# Designing a minibinder against 6-carboxy-5,6,7,8-tetrahydropterin synthase

Target, bacterial 6-carboxy-5,6,7,8-tetrahydropterin synthase: MAAIYTLKILTDFASAHTLRDYPGECRRMHGHNWKLEVEVTAHVLDQQGMAMDFKAIKENARNLCAQLDHRYLNDIPPFDQINPTAENLAAFFYRGLSEKLNNERARVSAITLWETERACVRYTEDQQQ

Starting binder: QRSARSAERERIREIMREMLEELIEDIREFRENGGDDDDDDEAEEIRDDLKVLLSFYKYYFLQ

Modelled complex:
Amino acid sequence: MAAIYTLKILTDFASAHTLRDYPGECRRMHGHNWKLEVEVTAHVLDQQGMAMDFKAIKENARNLCAQLDHRYLNDIPPFDQINPTAENLAAFFYRGLSEKLNNERARVSAITLWETERACVRYTEDQQQ
Amino acid sequence: QRSARSAERERIREIMREMLEELIEDIREFRENGGDDDDDDEAEEIRDDLKVLLSFYKYYFLQ
Repeated sequence: MAAIYTLKILTDFASAHTLRDYPGECRRMHGHNWKLEVEVTAHVLDQQGMAMDFKAIKENARNLCAQLDHRYLNDIPPFDQINPTAENLAAFFYRGLSEKLNNERARVSAITLWETERACVRYTEDQQQ
Repeated sequence: QRSARSAERERIREIMREMLEELIEDIREFRENGGDDDDDDEAEEIRDDLKVLLSFYKYYFLQ
């Protein structure tokens, strides 16, 4: 039986967005306090017994959030071309954080993005649930 | 540098004005529906929009 280590950090940011061509009230500009959860999975530990430094995960997550924080998402590529839905935002964080954090030992394994206190999307790639 | 900062502030004011206008319209539509209790989520959205608008104001103008 091989161990699996999944590390998780939480952070947040605030933004406004509009969903283009969406019928009804969601077409209007809305603000959200987004809560971001980042999961990093590793199967082996380093010599100090760590999968990845939590501080590194948090700093990279906060840096990516800072690109969106307190802004209108529709002004920011790629959201000037695709709707800034929770789904598309989660994919954005997954791919951006994978580029910064993934190594031979550990990989970003999931992004959970809360749009409200009660609704979220969990984004993974090439995974069975 | 001064003109870039001024342009950014003007863009943010425009965004905040639009957020406020949409929020006011959402409140009016909510009240015209009699504050219908079939979905508390509309009230939560209004509250969340207000919190974000205030957060923008604090971030850009009250620091």

Every structure and outcome here is a computed prediction, untested in the laboratory.

## Variant 1: Glu22 to Val

How does valine at position 22 of the binder's first helix compare with the starting design?

Result: The modelled interface improves, and this variant becomes the reference, the design on which new swaps are made and judged. Glu22 both lay against the target's Arg28 and formed a salt bridge with it. Valine keeps only the packing, which suggests that this charge pair is dispensable.

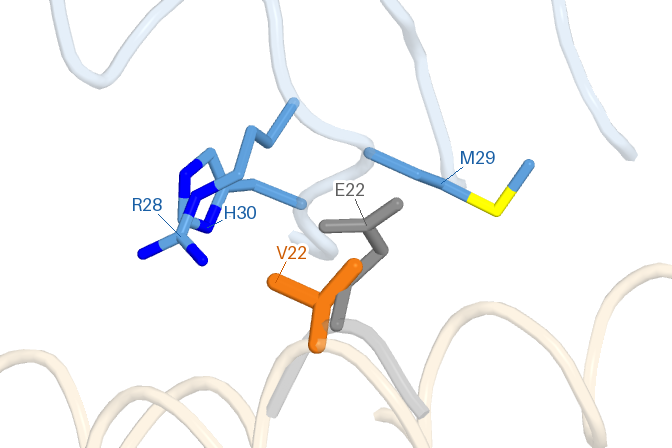
Glu22 to Val near target Arg28, Met29 and His30, with the old side chain gray, the new one orange and target residues blue. Throughout, dashed lines are the polar contacts of just the one model drawn; some don't hold up in repeat predictions, and the text doesn't count them.

## Variant 2: Lys51 to Arg

What does exchanging positive side chains in the second helix do?

Result: The variant scores level with the reference, so Lys51 stays. Either residue only grazes the target's Asn33.

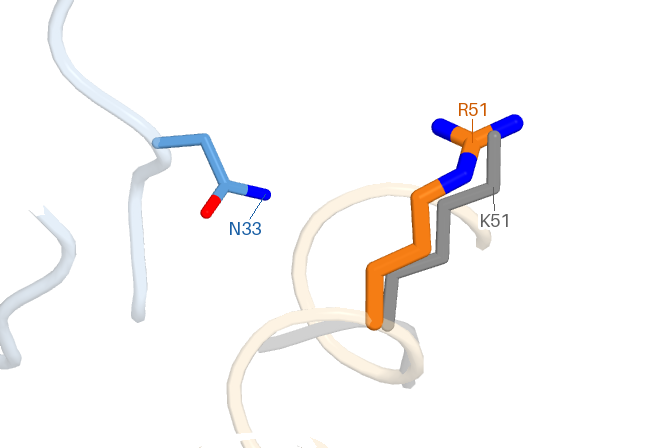
Lys51 to Arg beside target Asn33.

## Variant 3: Arg11 to Asn, Met19 to Val, Glu44 to Arg

How does the binder respond to these swaps across both helices?

Result: It scores far below the reference, which stands. The variant cannot be placed reliably on the target, so its contacts are unknown. In the reference, Arg11 and Glu44 form salt bridges with target Asp75 and Arg118, while Met19 rests on target Ala16 and Met29. Disrupting any of these could contribute.

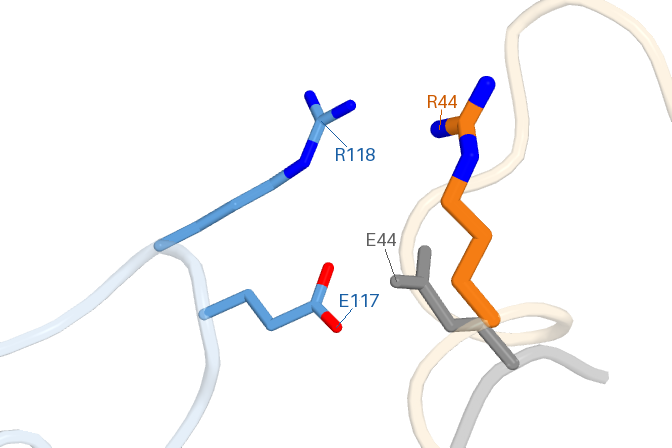
Glu44 to Arg with target Glu117 and Arg118.

## Variant 4: Asp41 to Glu, Lys51 to Arg, Phe56 to Val

What follows from these changes to the second helix?

Result: The variant is expected to be a much weaker binder and is dropped. Phe56 lay against target Ser15, His70 and Arg71, but valine reaches only His70, and binder Tyr60 loses its hydrogen bond to the His70 backbone. Glu41 gains a salt bridge with target Arg118, and Arg51 settles against target Asn33. Since Arg51 alone was neutral, the missing ring is a likely cause, though it is not tested separately.

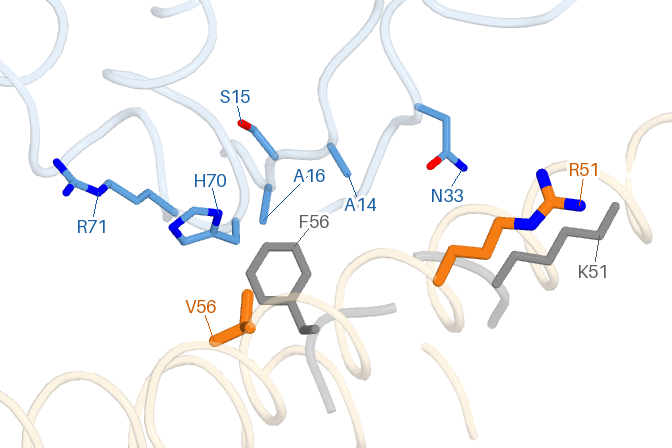
Phe56 to Val and Lys51 to Arg near target Ser15, Asn33, His70 and Arg71.

## Variant 5: Arg11 to Glu, Glu29 to Leu, Ser55 to Pro

How do a charge reversal, a leucine and a proline fare together?

Result: The calculation strongly disfavors them and finds no dependable binding arrangement, so none is kept. Glu11 could repel target Asp75, the former partner of Arg11. Proline cannot supply Ser55's hydrogen bond to target His70 and may distort the second helix. Replacing Glu29 removes a charge that sat near the target's likewise negative Glu25, but any benefit is hidden.

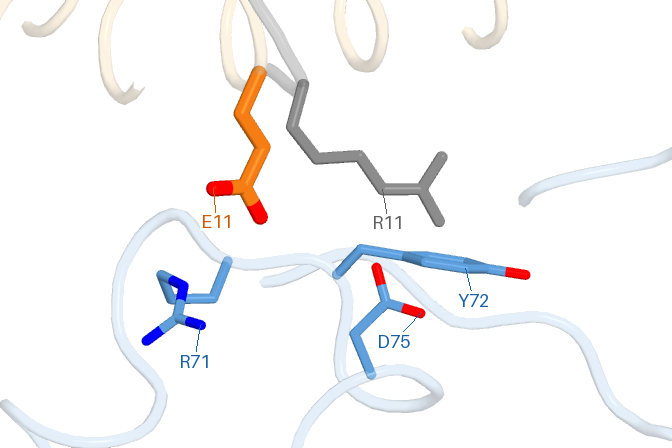
Arg11 to Glu with target Arg71, Tyr72 and Asp75.

## Variant 6: Glu18 to Lys

Does the sign of the charge matter at this first-helix position?

Result: The prediction hardly moves, and Glu18 remains. Both side chains rest on target Met29, probably through their carbon stems, which would make the charged tip unimportant.

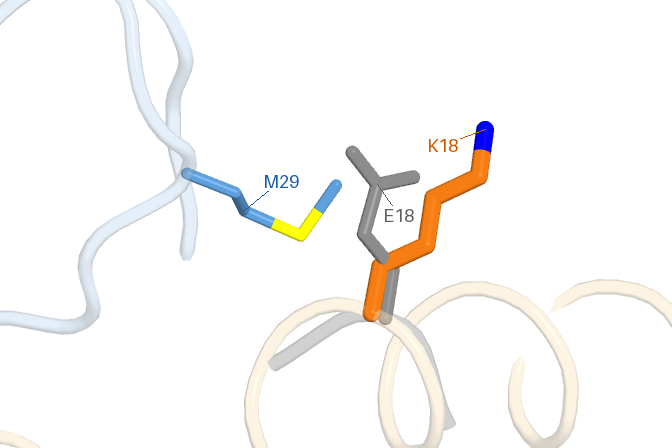
Glu18 to Lys beside target Met29.

## Variant 7: Glu25 to Leu, Asp49 to Thr

What happens when each helix gives up an acid?

Result: The variant is expected to be a stronger binder and becomes the reference. Leu25 lies against target Arg28, which the binder's Glu25 only brushed. Thr49 gives up aspartate's hydrogen bond to target His30, but still packs there and bonds to the target's Gly31 backbone. Binder Asp26 now hydrogen-bonds to His30, and binder Glu44 meets target Thr116. Leucine plausibly suits arginine's long carbon stem, but the credit belongs to the pair.

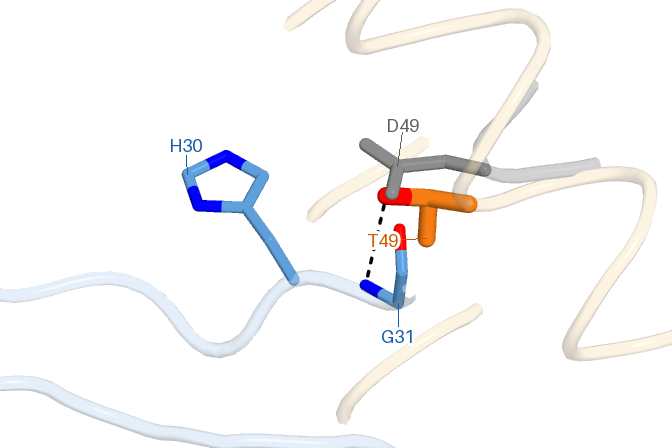
Asp49 to Thr with target His30 and Gly31.

## Variant 8: Tyr59 to Lys

How does lysine compare with a ring near the end of the second helix?

Result: The two score about the same, and Tyr59 is retained. Lysine also leans on target His70, so this contact does not appear to need an aromatic residue.

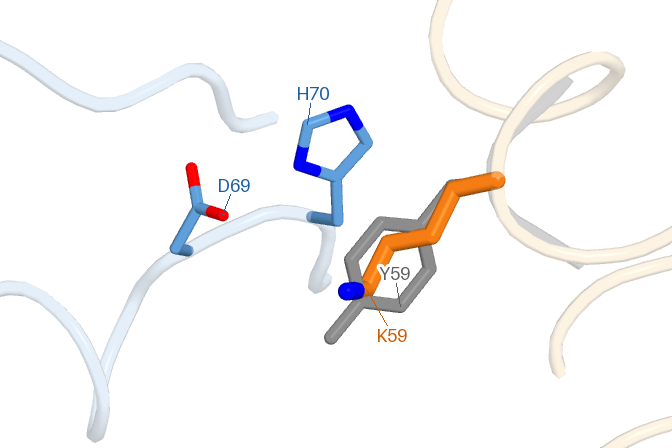
Tyr59 to Lys near target Asp69 and His70.

## Variant 9: Arg11 to Glu, Asp26 to Pro, Ser55 to Asp

What do two new acids and a first-helix proline do?

Result: The variant falls far below the reference and is discarded, with no trustworthy placement on the target. The swaps replace Arg11's link to target Asp75, Asp26's links to target Arg28 and His30, and the serine that bonds to target His70. Proline may also bend the helix. These effects cannot be separated.

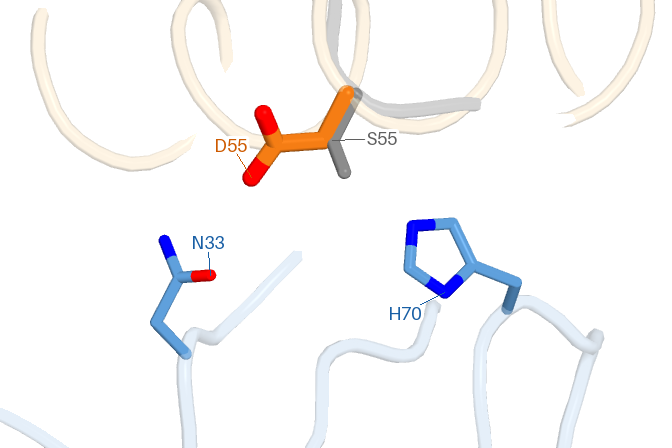
Ser55 to Asp with target Asn33 and His70.

## Variant 10: Ile15 to Leu, Phe56 to Trp

What comes of a reshaped side chain in the first helix and a larger ring in the second?

Result: The modelled interface deteriorates sharply, so the reference holds. Trp56 adds target Ala16 and Tyr72 to phenylalanine's partners. Leu15 keeps target Tyr72 but loses target Met29, binder Met19 leaves Ala16, and binder Glu45 leaves target His30. The bulkier ring may displace its neighbors, although the leucine could also be responsible.

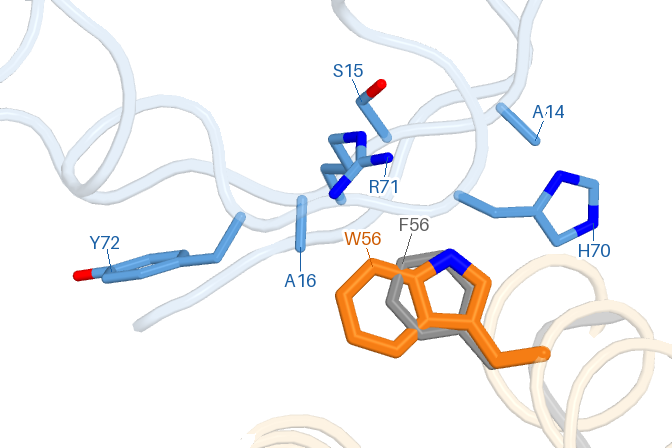
Phe56 to Trp among target Ser15, Ala16, His70, Arg71 and Tyr72.

## Variant 11: Asp26 to Tyr, Glu45 to Gln, Phe56 to Ala

What if the first helix gains a ring while the second loses a ring and a charge?

Result: Much weaker binding is predicted, and the swaps are set aside. Tyr26 packs against target Arg28 and His30 and bonds to the target's Met29 backbone, but the Arg28 salt bridge is gone. Neither Tyr26 nor Gln45 keeps its predecessor's hydrogen bond to His30. Ala56 scarcely reaches target His70, and binder Ser55 and Tyr60 lose their bonds to that residue, suggesting that Phe56 helps seat this end of the helix.

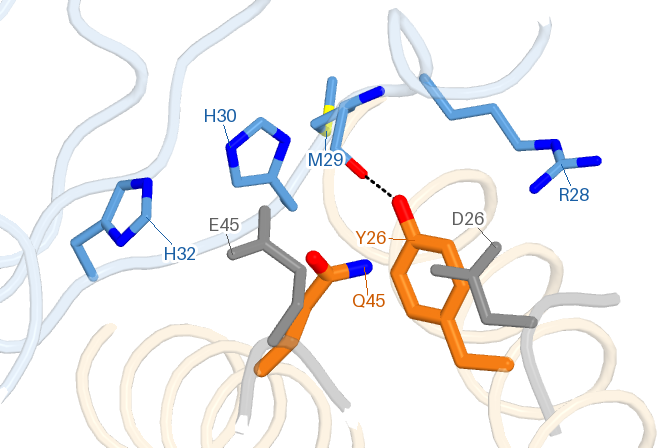
Asp26 to Tyr and Glu45 to Gln near target Arg28, Met29, His30 and His32.

## Variant 12: Asp48 to Gln

How does a longer, neutral side chain perform midway along the second helix?

Result: The calculation shows no real preference, leaving Asp48 in place. Both residues only skim the target around Gly31, His32 and Asn33.

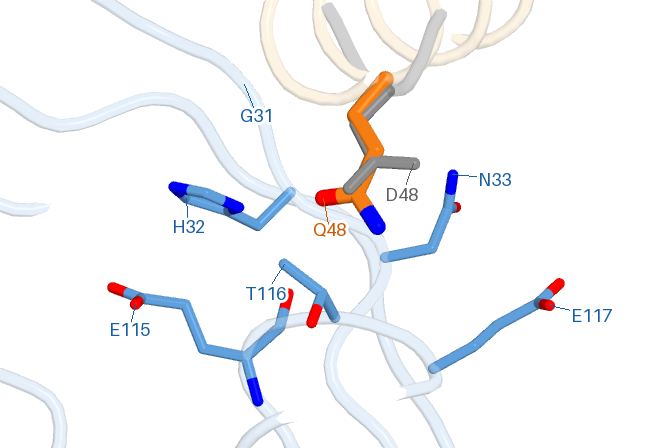
Asp48 to Gln near target Gly31, His32, Asn33 and Glu115.

## Variant 13: Glu8 to Ile, Ile12 to Met, Val22 to Asp

What is the effect of these swaps along the first helix?

Result: They are favored by the calculation, and all pass into the reference. Glu8 had no lasting contact and Ile12 only brushed target His70. Now Ile8 and Met12 both lie against target Arg71, while binder Phe56 shifts from Arg71 to target Ala16. Asp22 keeps valine's packing on target Arg28 and adds a hydrogen bond to the target's Met29 backbone. Both the nonpolar cover and the new bond may help, but neither is tested alone.

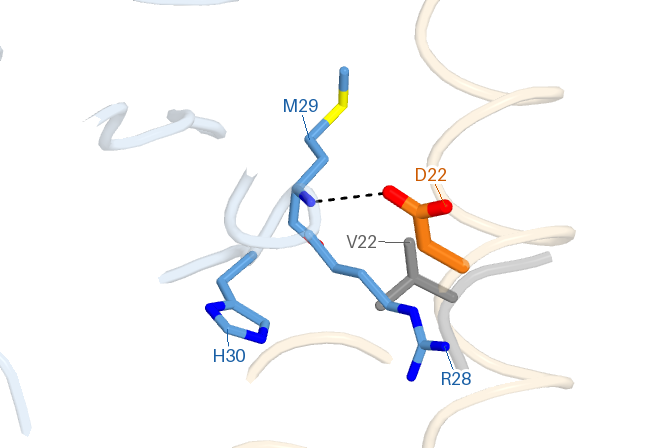
Val22 to Asp with target Arg28, Met29 and His30.

## Variant 14: Asp48 to Gln, Leu54 to Val

How does Gln48 behave in the updated reference, together with Val54?

Result: The score is essentially unchanged, and neither swap is adopted. Where Asp48 made glancing contact, Gln48 now hydrogen-bonds to target His32 and the Asn33 backbone. Binder Glu44 loses its salt bridge with target Arg118, perhaps offsetting that gain. Position 54 has no consistent target contact either way.

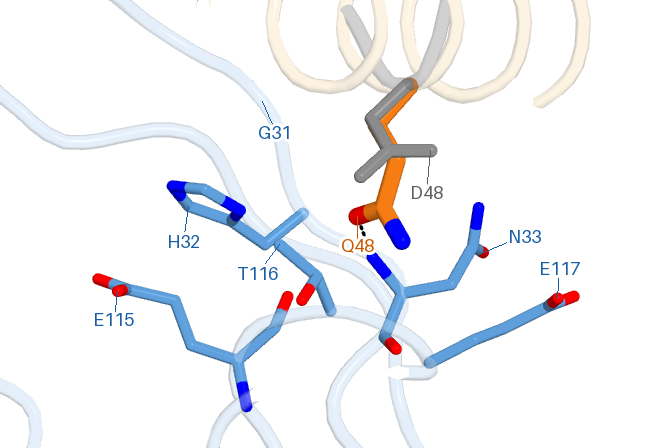
Asp48 to Gln near target Gly31, His32, Asn33 and Thr116.

## Variant 15: Glu21 to Lys, Tyr59 to Lys

What does a new lysine in each helix do?

Result: Predicted binding is about the same, so the reference stays. Neither Glu21 nor Lys21 steadily engages the target, and Lys59 again takes over tyrosine's packing on target His70. Binder Met12 picks up target Tyr72 without evident benefit.

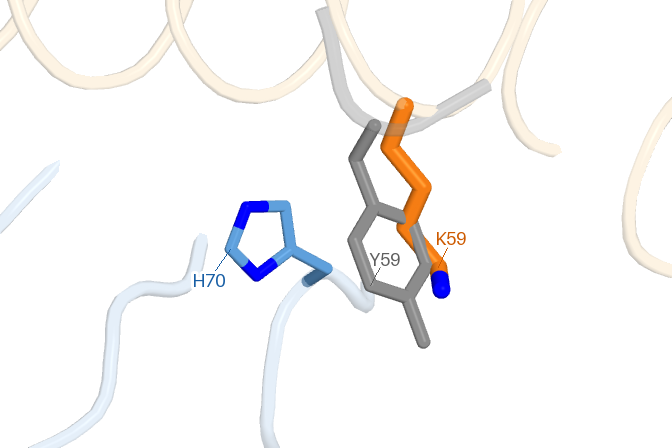
Tyr59 to Lys beside target His70.

## Variant 16: Glu29 to Asp

Does the length of this first-helix acid matter?

Result: The variant roughly ties with the reference, which keeps Glu29. Either acid forms a salt bridge with target Arg28.

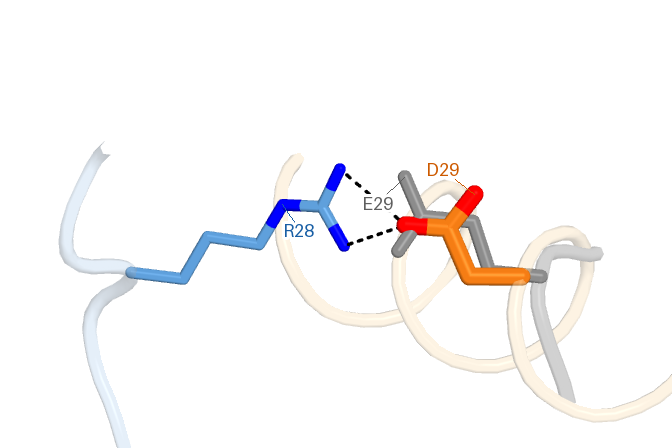
Glu29 to Asp beside target Arg28.

## Variant 17: Glu45 to Asp, Lys51 to Leu, Phe56 to Tyr

How does the second helix take a shorter acid, a leucine and an added hydroxyl?

Result: The modelled interface deteriorates, and the swaps are not kept. Tyr56 retains phenylalanine's packing, adds target Ala14, and hydrogen-bonds to the backbones of target Ala16 and Arg71. Asp45 loses glutamate's hydrogen bond and close packing with target His30, and Leu51 loses a faint contact with target Asn33. The shortened reach to His30 may outweigh the new bonds, though tyrosine could carry its own cost.

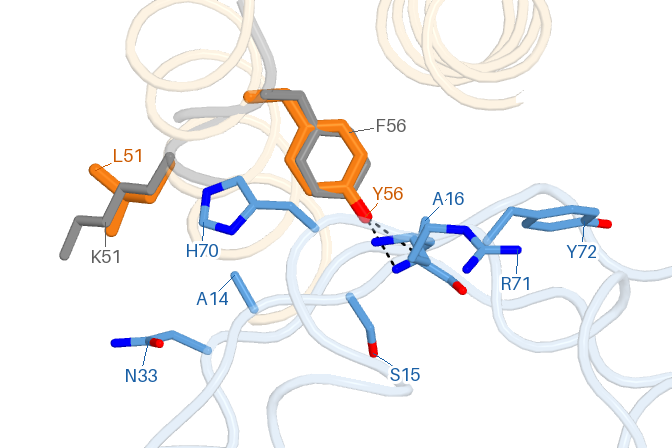
Phe56 to Tyr and Lys51 to Leu near target Ala14, Ala16, Asn33, His70 and Arg71.

## Variant 18: Leu62 to Asn

What does a polar residue do in the binder's tail?

Result: It makes no appreciable difference to the prediction, and Leu62 stays. Neither side chain has a steady partner on the target.

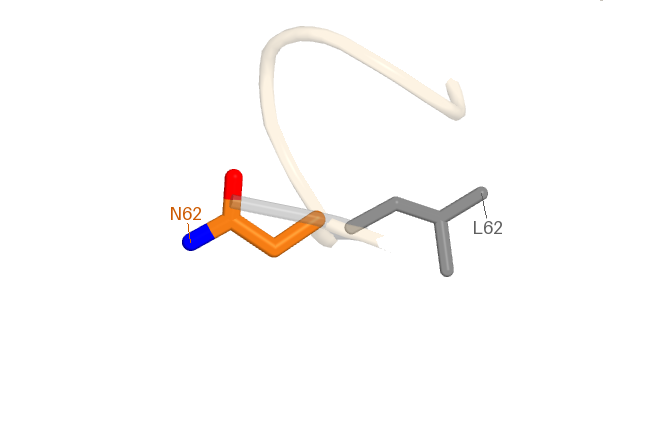
Leu62 to Asn, with no target residue close enough to show.

## Variant 19: Arg2 to Leu

What does removing a charge at the start of the first helix do?

Result: The variant scores on a par with the reference, so Arg2 remains. This position lies outside the interface with either residue.

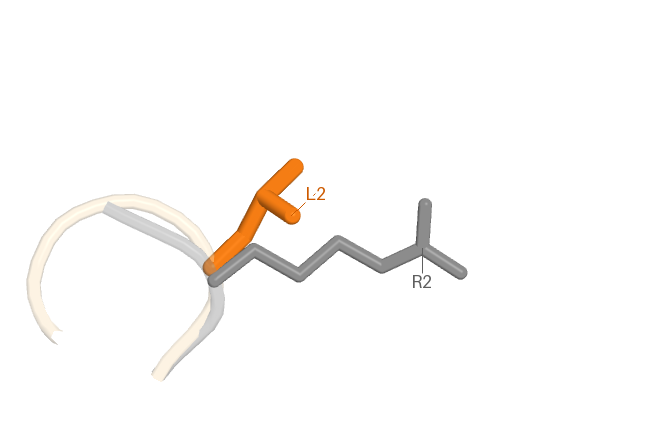
Arg2 to Leu, with no target residue nearby.

## The final design

The best design is variant 13: QRSARSAIRERMREIMREMLEDLILDIREFRENGGDDDDDDEAEEIRDTLKVLLSFYKYYFLQ

It scores far above the starting binder and has a confidently modelled interface. It carries Glu8 to Ile, Ile12 to Met, Glu22 to Asp (by way of Val), Glu25 to Leu and Asp49 to Thr.

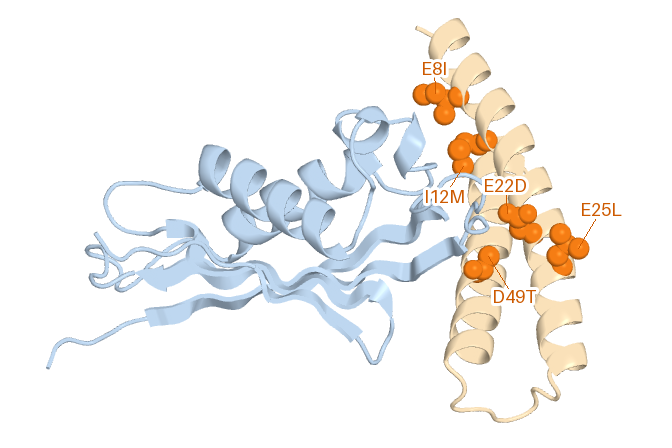
The final complex, with the target pale blue, the binder pale orange and side chains that differ from the start as orange spheres.

## What this target wants from a binder

Along the first helix, the predictions favor nonpolar side chains against the target's loops: Ile8 and Met12 on Arg71, Ile15 on Met29 and Tyr72, Met19 on Ala16 and Met29, and Leu25 on Arg28. Binder Asp22 bonds to the target's Met29 backbone. Complementary charges complete this face, with Arg11 meeting target Asp75, and Asp26 and either acid at 29 meeting target Arg28.

Along the second helix, they favor acids at 41 and 44 facing target Arg118, a full-length Glu45 reaching target His30, and compact Thr49 and Val52 over target Gly31. Phe56 fits against target Ser15, Ala16 and His70, with binder Ser55 and Tyr60 hydrogen-bonding to His70. Binder positions 2, 18, 21, 48, 54, 59 and 62 tolerate the swaps tried, as does arginine at 51.

The calculation disfavors every variant that replaces Phe56 or Arg11 or puts proline in a helix. Such changes are best avoided, although each comes with other swaps and none is isolated as the cause. Extra contacts at one position do not guarantee a better prediction, especially when established contacts are lost elsewhere.